# Reshaping a nanobody against the UPF0235 protein DND132_0313

The starting design is a 124-residue nanobody modelled against DND132_0313, a UPF0235 protein from Desulfovibrionales.

Target sequence: MFVSERESGWALDVWAQPGARKDEVAGEYQGCLKVRLRAPAVDNKANKGLVAYIARLLQLKKSQVEIVSGHASRRKHLALNTAGEPDWGSLLSGNAPQ

Starting nanobody: QVQLVESGGGLVQAGGSLRLSCAASRRIARYMDKAWFRQAPGKEREFVAKISWGDGSTTYGDSVKGRFTISRDNAEYLVYLQMDSLKPEDTAVYYCAAYFGFPGVSMSEANFYWGQGTQVTVSS

Structure prediction before any mutation:
Amino acid sequence: MFVSERESGWALDVWAQPGARKDEVAGEYQGCLKVRLRAPAVDNKANKGLVAYIARLLQLKKSQVEIVSGHASRRKHLALNTAGEPDWGSLLSGNAPQ
Amino acid sequence: QVQLVESGGGLVQAGGSLRLSCAASRRIARYMDKAWFRQAPGKEREFVAKISWGDGSTTYGDSVKGRFTISRDNAEYLVYLQMDSLKPEDTAVYYCAAYFGFPGVSMSEANFYWGQGTQVTVSS
């Protein structure tokens, strides 16, 4: 499962695909949430794009979303620094709530 | 991990009714589609019913349409299968399943989370 609880907050495992037409959630792959990103496959840009997209979907600040491992890998482990459980619905649809 | 626990199985006479329940162990399971499957001895596992996490839309297998109803509670932690007008052919182990229903993505049953199953026996 791509979502897990941490001592403080939540964790998200992502399979990132940079250089796509749009940011979108594209299913599950090898236990990760598969995420396509418009940002190019340059580490810093793709990583920043991923953090921004996930933060938007979960209504978190970018500072609350951190890549804790996999900076140079498609397989990334993210920390979600929040006191409450996020609304996972937008994550599954790939669309931010209105 | 998400764990699913079925309950409510048992022995019932033909024409009778039974309600199965499925409890999920984690709050994230409320964002999963839920389904019931069944397997009779010597037969392949058969789709029974499904309820979508979002709009609550339902789908039924042809053999149970009009007799079985899938529903969920308001908290979306429990899923039910109301089985009416039961027949001996409904005798099987009934399994609760959960999975993430991503729009436009085909899902393999290999990616489902499964309960241990509950026995339903319908006597003539």

Residues are numbered sequentially along each chain, not by an antibody scheme. Every structure here, like every gain, loss or tie in binding, is a computational estimate rather than a measurement.

The nanobody sits where the target's N-terminus, a stretch of strand and a helix come together. In CDR3, Phe100 rests on target Met1, Phe2 and Leu92, while Phe102 reaches target Phe2, Val25, Gly27, Leu33 and Leu92. Binder Val105 lies against target Gly27, and both Tyr113 and framework Val2 meet target Met1.

In CDR1, Arg27 forms a salt bridge with target Glu85, and Ile28 contacts target Met1, Val3 and Trp88. Binder Tyr31 hydrogen-bonds to target Asp87 and lies along the helix at Trp88, Gly89 and Leu92. From CDR2, Trp53 touches target Gly89.

Each mutant is built from and compared with the template, meaning the best design so far. All substitutions are in the binder.

## Phe100His and Val105Pro

Per the model, binding after Phe100His and Val105Pro drops far below the template's. The mutant has no reliable pose, so its contacts are unknown. Polar histidine may be a poor partner for target Met1, Phe2 and Leu92, and proline may distort CDR3 near target Gly27. The template stays.

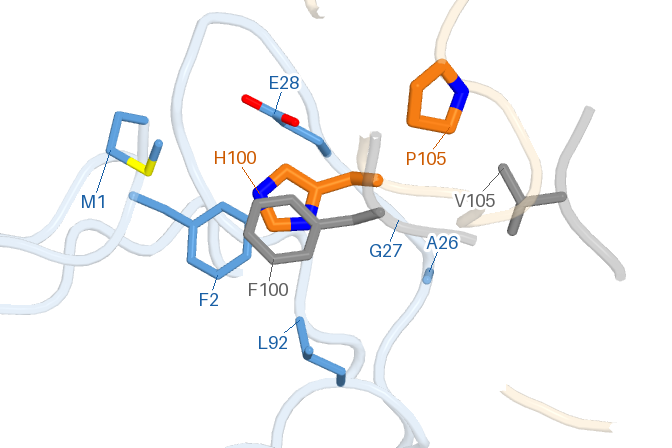
Phe100His and Val105Pro near target Met1, Phe2, Gly27 and Leu92, with old side chains gray, new ones orange and target residues blue. Each close-up shows one of several predicted models, with close polar atoms joined by dashes; the text counts only contacts that most of the models share.

## Phe100Asn and Phe102Trp

With Phe100Asn and Phe102Trp, predicted binding suffers badly, and no dependable pose emerges. Both original rings lie against target Phe2 and Leu92. Asparagine gives up nonpolar surface, while tryptophan may be too bulky for the space beside the strand. Either could account for the loss.

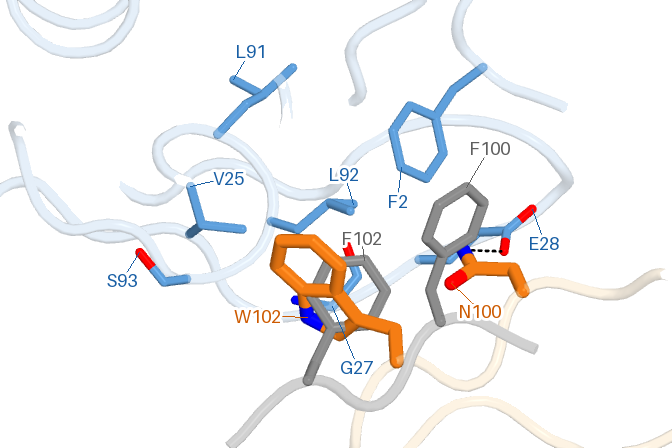
Phe100Asn and Phe102Trp near target Phe2, Val25, Gly27 and Leu92.

## Val105Ala and Tyr113Lys

Carrying Val105Ala and Tyr113Lys, the modelled complex appears less stable than the template. Alanine lets go of target Gly27, and lysine only grazes target Met1, where the tyrosine sat firmly. Contacts appear elsewhere, including a salt bridge from binder Arg26 to target Glu5, but they apparently do not repay the lost packing.

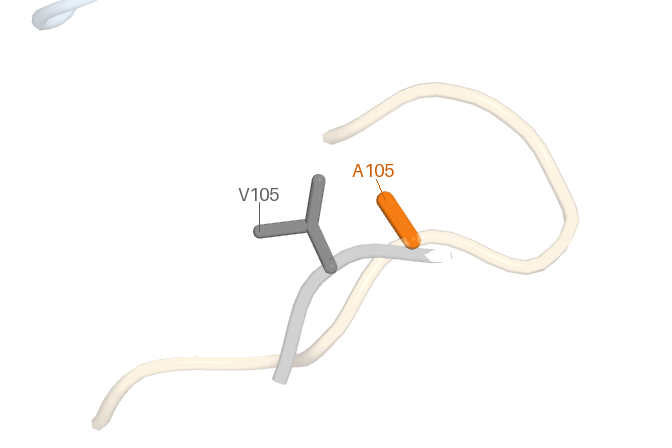
Val105Ala, with the old binder laid onto the new pose and no target residue near enough to draw.

## Arg26Val and Val105Gln

Computed binding after Arg26Val and Val105Gln moves neither clearly up nor down. Position 26 trades a glancing contact with target Trp10 for one with target Met1, and Gln105 makes no lasting contact. Both positions seem peripheral, which casts suspicion on Tyr113Lys in the previous mutant. Neither substitution is kept.

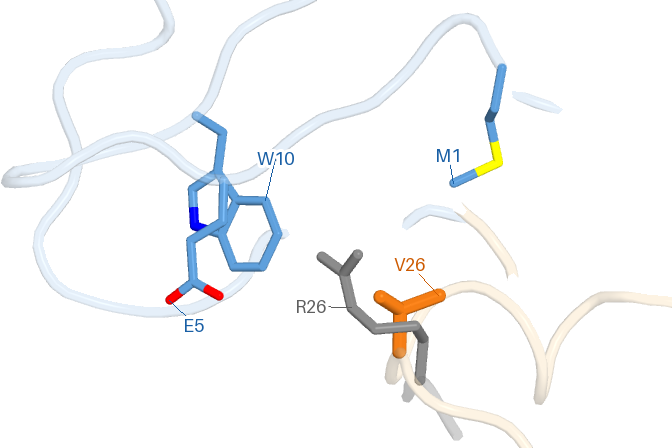
Arg26Val near target Met1, Glu5 and Trp10.

## Ile28Val and Tyr113Trp

With Ile28Val and Tyr113Trp, expected binding suffers severely, and the nanobody cannot be placed with confidence. Both original residues bear on target Met1, and Ile28 also reaches target Val3 and Trp88. Shortening one side chain while enlarging the other may spoil that fit, conservative as each change looks.

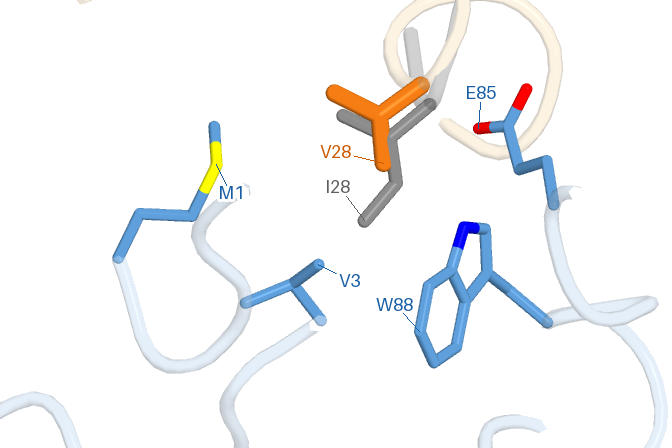
Ile28Val near target Met1, Val3 and Trp88.

## Tyr31Thr and Met32Leu

The complex carrying Tyr31Thr and Met32Leu is predicted to be less stable than the template, and its pose is uncertain. Threonine keeps a hydroxyl but is probably too short to reach target Asp87 and cover the helix as tyrosine does. Binder Met32 only brushes target Met1, though its replacement could also contribute.

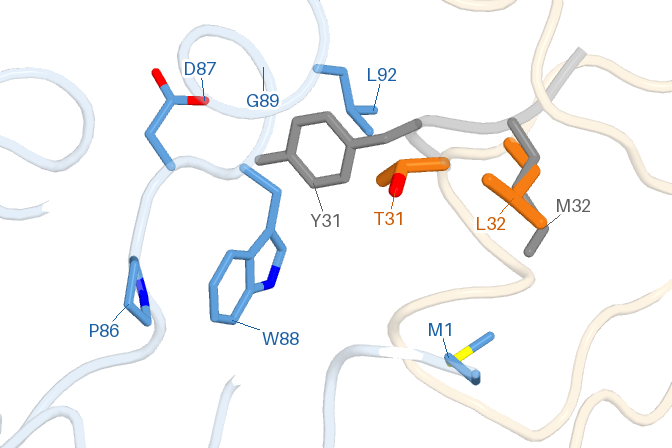
Tyr31Thr and Met32Leu, laid onto the template's pose, near target Met1, Asp87, Trp88 and Leu92.

## Phe102Met and Tyr113His

Per the model, binding moves downward after Phe102Met and Tyr113His. Methionine keeps most of the ring's partners but misses target Val25, and histidine loses hold of target Met1. Binder Tyr31 also gives up its hydrogen bond to target Asp87 and its contact with target Leu92, suggesting that changes in CDR3 can loosen CDR1.

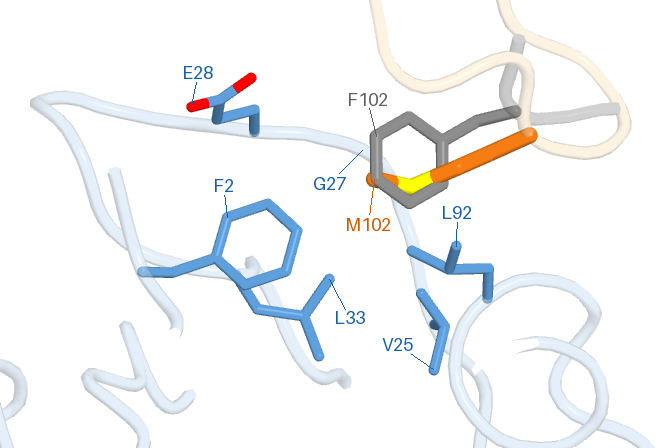
Phe102Met near target Phe2, Val25, Leu33 and Leu92.

## Phe100Tyr and Tyr113Val

Predicted binding suffers greatly with Phe100Tyr and Tyr113Val, leaving no trustworthy pose. The added hydroxyl at position 100 would face nonpolar target Met1, Phe2 and Leu92, where burying it could be costly. Valine at 113, meanwhile, may be too short to cover target Met1.

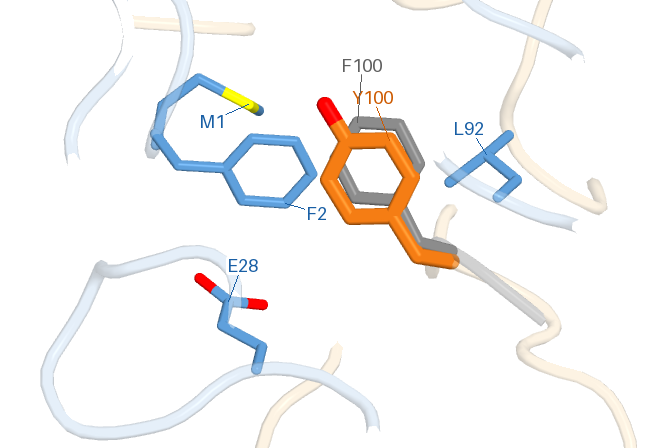
Phe100Tyr near target Met1, Phe2, Glu28 and Leu92.

## Arg26Tyr and Tyr31Ala

Carrying Arg26Tyr and Tyr31Ala, the computed complex appears less stable than the template. Tyr26 finds no consistent partner. Ala31 still meets target Leu92 but loses target Asp87, Trp88 and Gly89, and binder Arg27 loses its salt bridge to target Glu85. Since position 26 tolerated valine, the missing ring at 31 is the likelier cause.

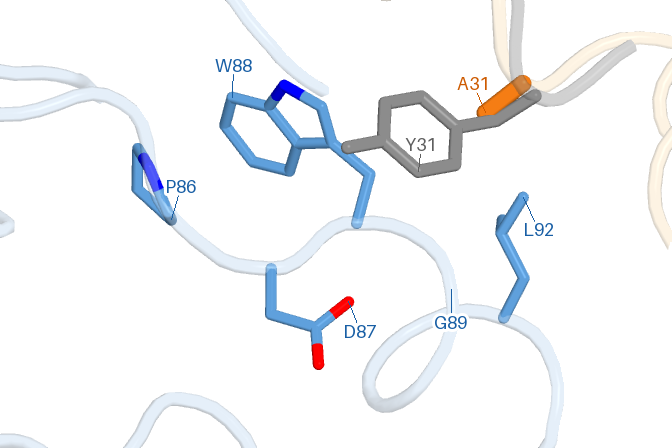
Tyr31Ala near target Asp87, Trp88, Gly89 and Leu92.

## Arg26Leu and Phe102Pro

Modelled binding after Arg26Leu and Phe102Pro falls below the template's, with no well-defined pose. Arg26 has little contact to lose, whereas Phe102 spans the gap between the target's strand and helix. Proline lacks that reach and constrains the backbone, making it the more plausible source of the decline.

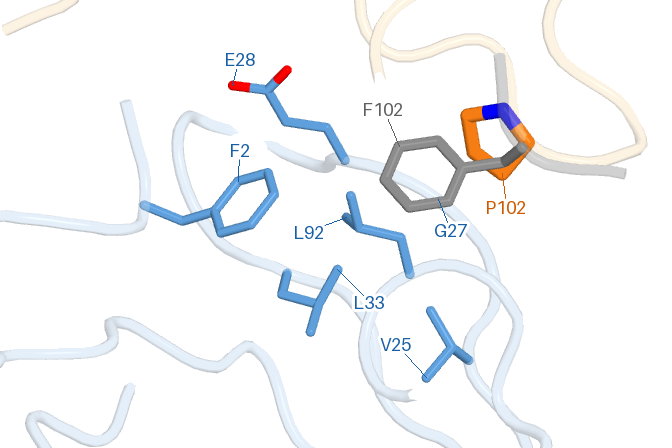
Phe102Pro near target Phe2, Val25, Leu33 and Leu92.

## Arg27Glu and Met32Leu

With Arg27Glu and Met32Leu, expected binding suffers heavily, and the pose is unresolved. Glutamate would put a negative charge beside target Glu85, probably turning attraction into repulsion. However, Met32Leu has now appeared in two unfavorable mutants, so it cannot be assumed harmless.

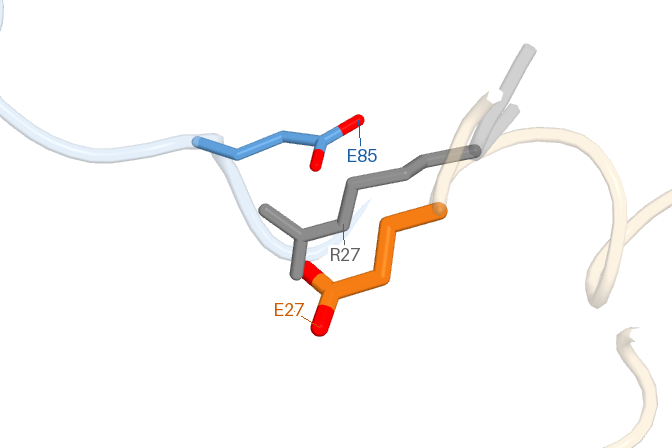
Arg27Glu beside target Glu85.

## Ser106Pro and Asn111Thr

Carrying Ser106Pro and Asn111Thr, the modelled complex appears more stable than the template. Neither original residue holds onto the target, and Pro106 does not either. Thr111 lightly touches target Glu28, which binder Phe102 now also contacts. These small changes do not fully explain the gain; proline may stiffen CDR3 in a useful shape. This mutant becomes the template.

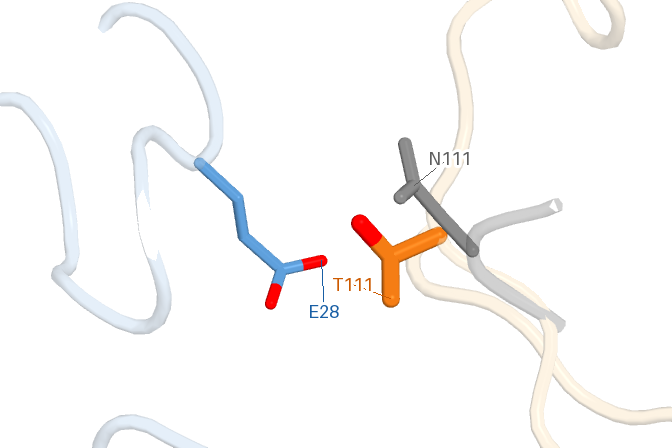
Asn111Thr beside target Glu28.

## Ile28Asp and Val105Ile

Per the model, binding after Ile28Asp and Val105Ile moves sharply downward from the new template. Asp28 retains target Met1 but loses target Val3 and Trp88, and binder Tyr31 loses its bond to target Asp87 and its contact with target Leu92. Position 105 only skims target Ala26 and Gly27, before and after. A charge entering a nonpolar patch at position 28 is the likely problem.

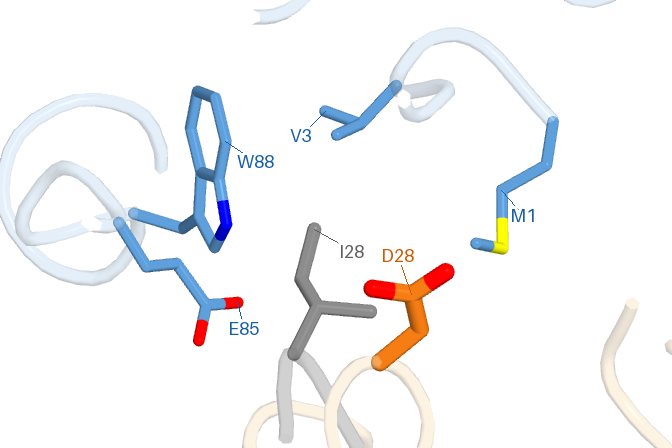
Ile28Asp near target Met1, Val3, Glu85 and Trp88.

## Arg27Ser and Val105Ala

With Arg27Ser and Val105Ala, predicted binding is essentially unaffected. Serine replaces the salt bridge to target Glu85 with a hydrogen bond, and alanine grazes target Ala26 and Gly27 as valine does. A neutral hydrogen-bond donor therefore seems sufficient at position 27. The template is unchanged.

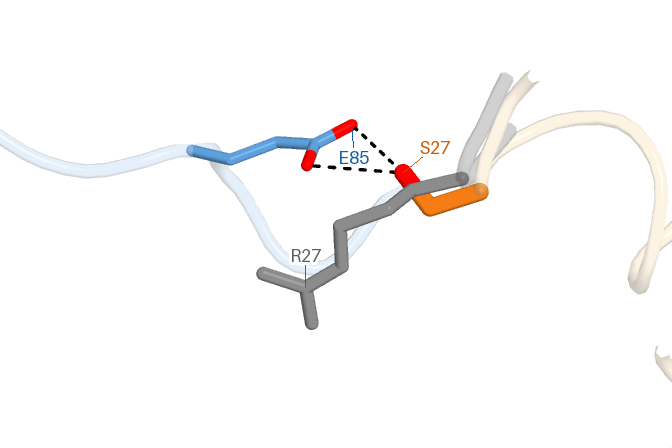
Arg27Ser beside target Glu85.

## Pro103Asn and Tyr113Ile

The complex carrying Pro103Asn and Tyr113Ile is computed to be less stable than the template. Asn103 loses proline's faint contact with target Leu92, and Ile113 scarcely reaches target Met1. The nanobody shifts: Phe102 leaves target Val25, Arg27 swaps its salt bridge to target Glu85 for hydrogen bonds involving backbone atoms, and Arg26 pairs with target Glu5. Again, new polar contacts seem not to offset lost packing.

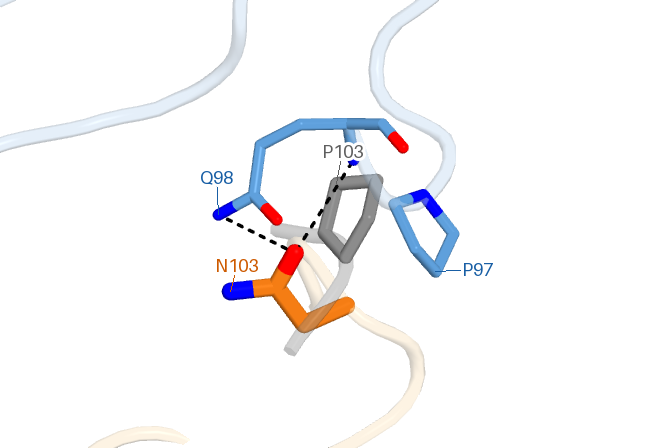
Pro103Asn near target Pro97 and Gln98, with the old binder laid onto the new pose.

## Phe100Leu and Phe102Tyr

Modelled binding after Phe100Leu and Phe102Tyr falls steeply, and no convincing pose remains. Leucine is hydrophobic but lacks a flat face to lay against target Met1 and Phe2. Tyrosine brings a hydroxyl into the nonpolar surroundings of target Val25 and Leu33. The result suggests that this patch is selective about shape, polarity or both.

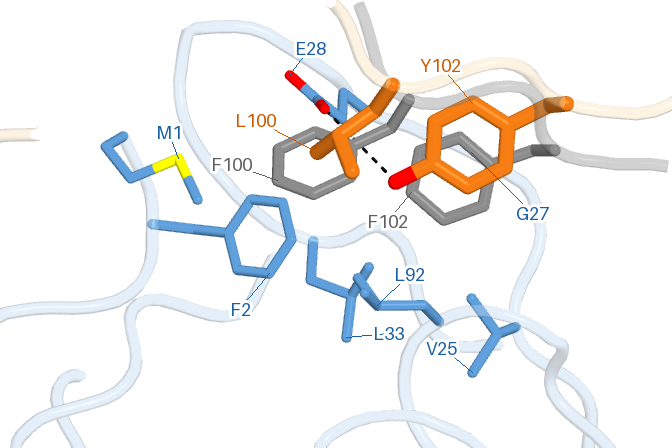
Phe100Leu and Phe102Tyr near target Met1, Phe2, Val25, Leu33 and Leu92.

## Phe100Trp and Phe102Ala

With Phe100Trp and Phe102Ala, computed binding suffers a large loss, and the new contacts cannot be read reliably. Tryptophan may crowd target Met1 and Phe2, while alanine would vacate most of the space between target Val25, Leu33 and Leu92. Extra bulk at one position does not appear to replace a ring at the other.

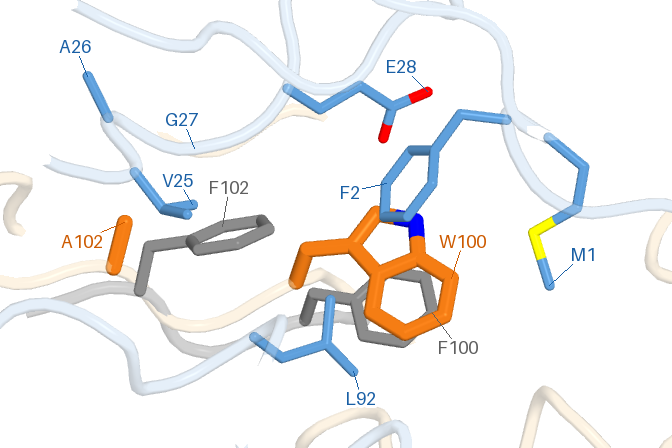
Phe100Trp and Phe102Ala near target Met1, Phe2, Val25 and Leu92.

## Trp53Arg and Gly101Ala

Carrying Trp53Arg and Gly101Ala, the predicted complex appears more stable than the template, in which neither Trp53 nor Gly101 keeps a lasting target contact. Arg53 settles against target Leu92, presumably through the nonpolar stem of its side chain, and Ala101 brushes the same residue. Alanine may also make CDR3 less flexible.

Elsewhere, binder Met32 closes onto target Met1, while Thr111 presses against target Glu28 and Tyr113 hydrogen-bonds to it. Some packing is lost: binder Arg27 with target Glu85, binder Ile28 with target Val3, and binder Phe102 with target Glu28. Neither substitution can be credited alone, and both are kept.

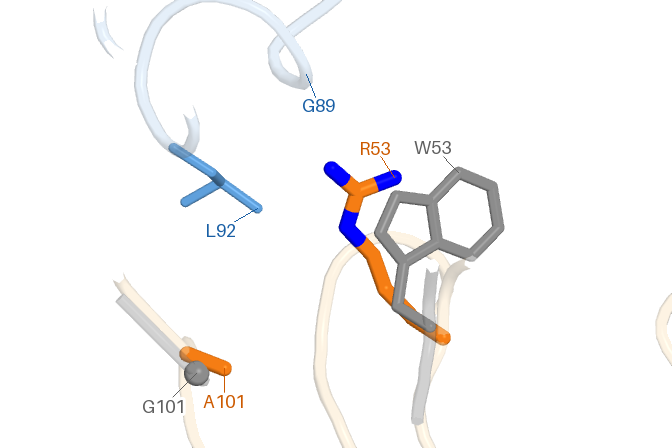
Trp53Arg and Gly101Ala near target Gly89 and Leu92.

## The design with Trp53Arg, Gly101Ala, Ser106Pro and Asn111Thr

The best design combines these four substitutions and is predicted to bind far better than the start, although confidence in its modelled interface is only moderate.

Final nanobody: QVQLVESGGGLVQAGGSLRLSCAASRRIARYMDKAWFRQAPGKEREFVAKISRGDGSTTYGDSVKGRFTISRDNAEYLVYLQMDSLKPEDTAVYYCAAYFAFPGVPMSEATFYWGQGTQVTVSS

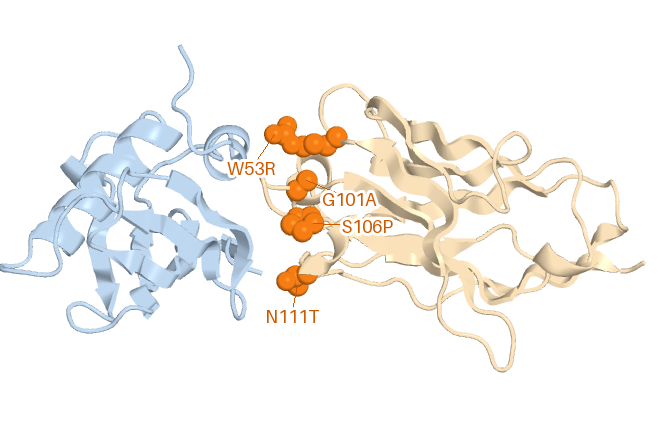
The whole final complex, with the target pale blue, the binder pale orange and the substituted side chains as orange spheres.

## What this target wants from a binder

The predictions favor close hydrophobic cover over target Met1, Phe2, Trp88 and Leu92. Binder Phe100 and Phe102 form its center, and every mutant that replaces either fares worse, even with another aromatic residue. Around them, the favored side chains are isoleucine at 28, a tyrosine at 31 that spans the helix and bonds to target Asp87, and a tyrosine at 113 that covers target Met1 and can bond to target Glu28. Because substitutions come in pairs, these individual preferences are inferences.

The rim appears more permissive. Binder positions 26 and 105 accept some variation, and position 27 can face target Glu85 with either arginine or serine. The predicted gains come from positions that had little hold on the target: Pro106 together with Thr111, near target Glu28, and Arg53 together with Ala101, beside target Leu92.

The predictions disfavor acidic residues at binder positions 27 and 28, resizing the central rings, and trading nonpolar packing for scattered polar contacts. They favor keeping the aromatic core intact and refining the loops around it.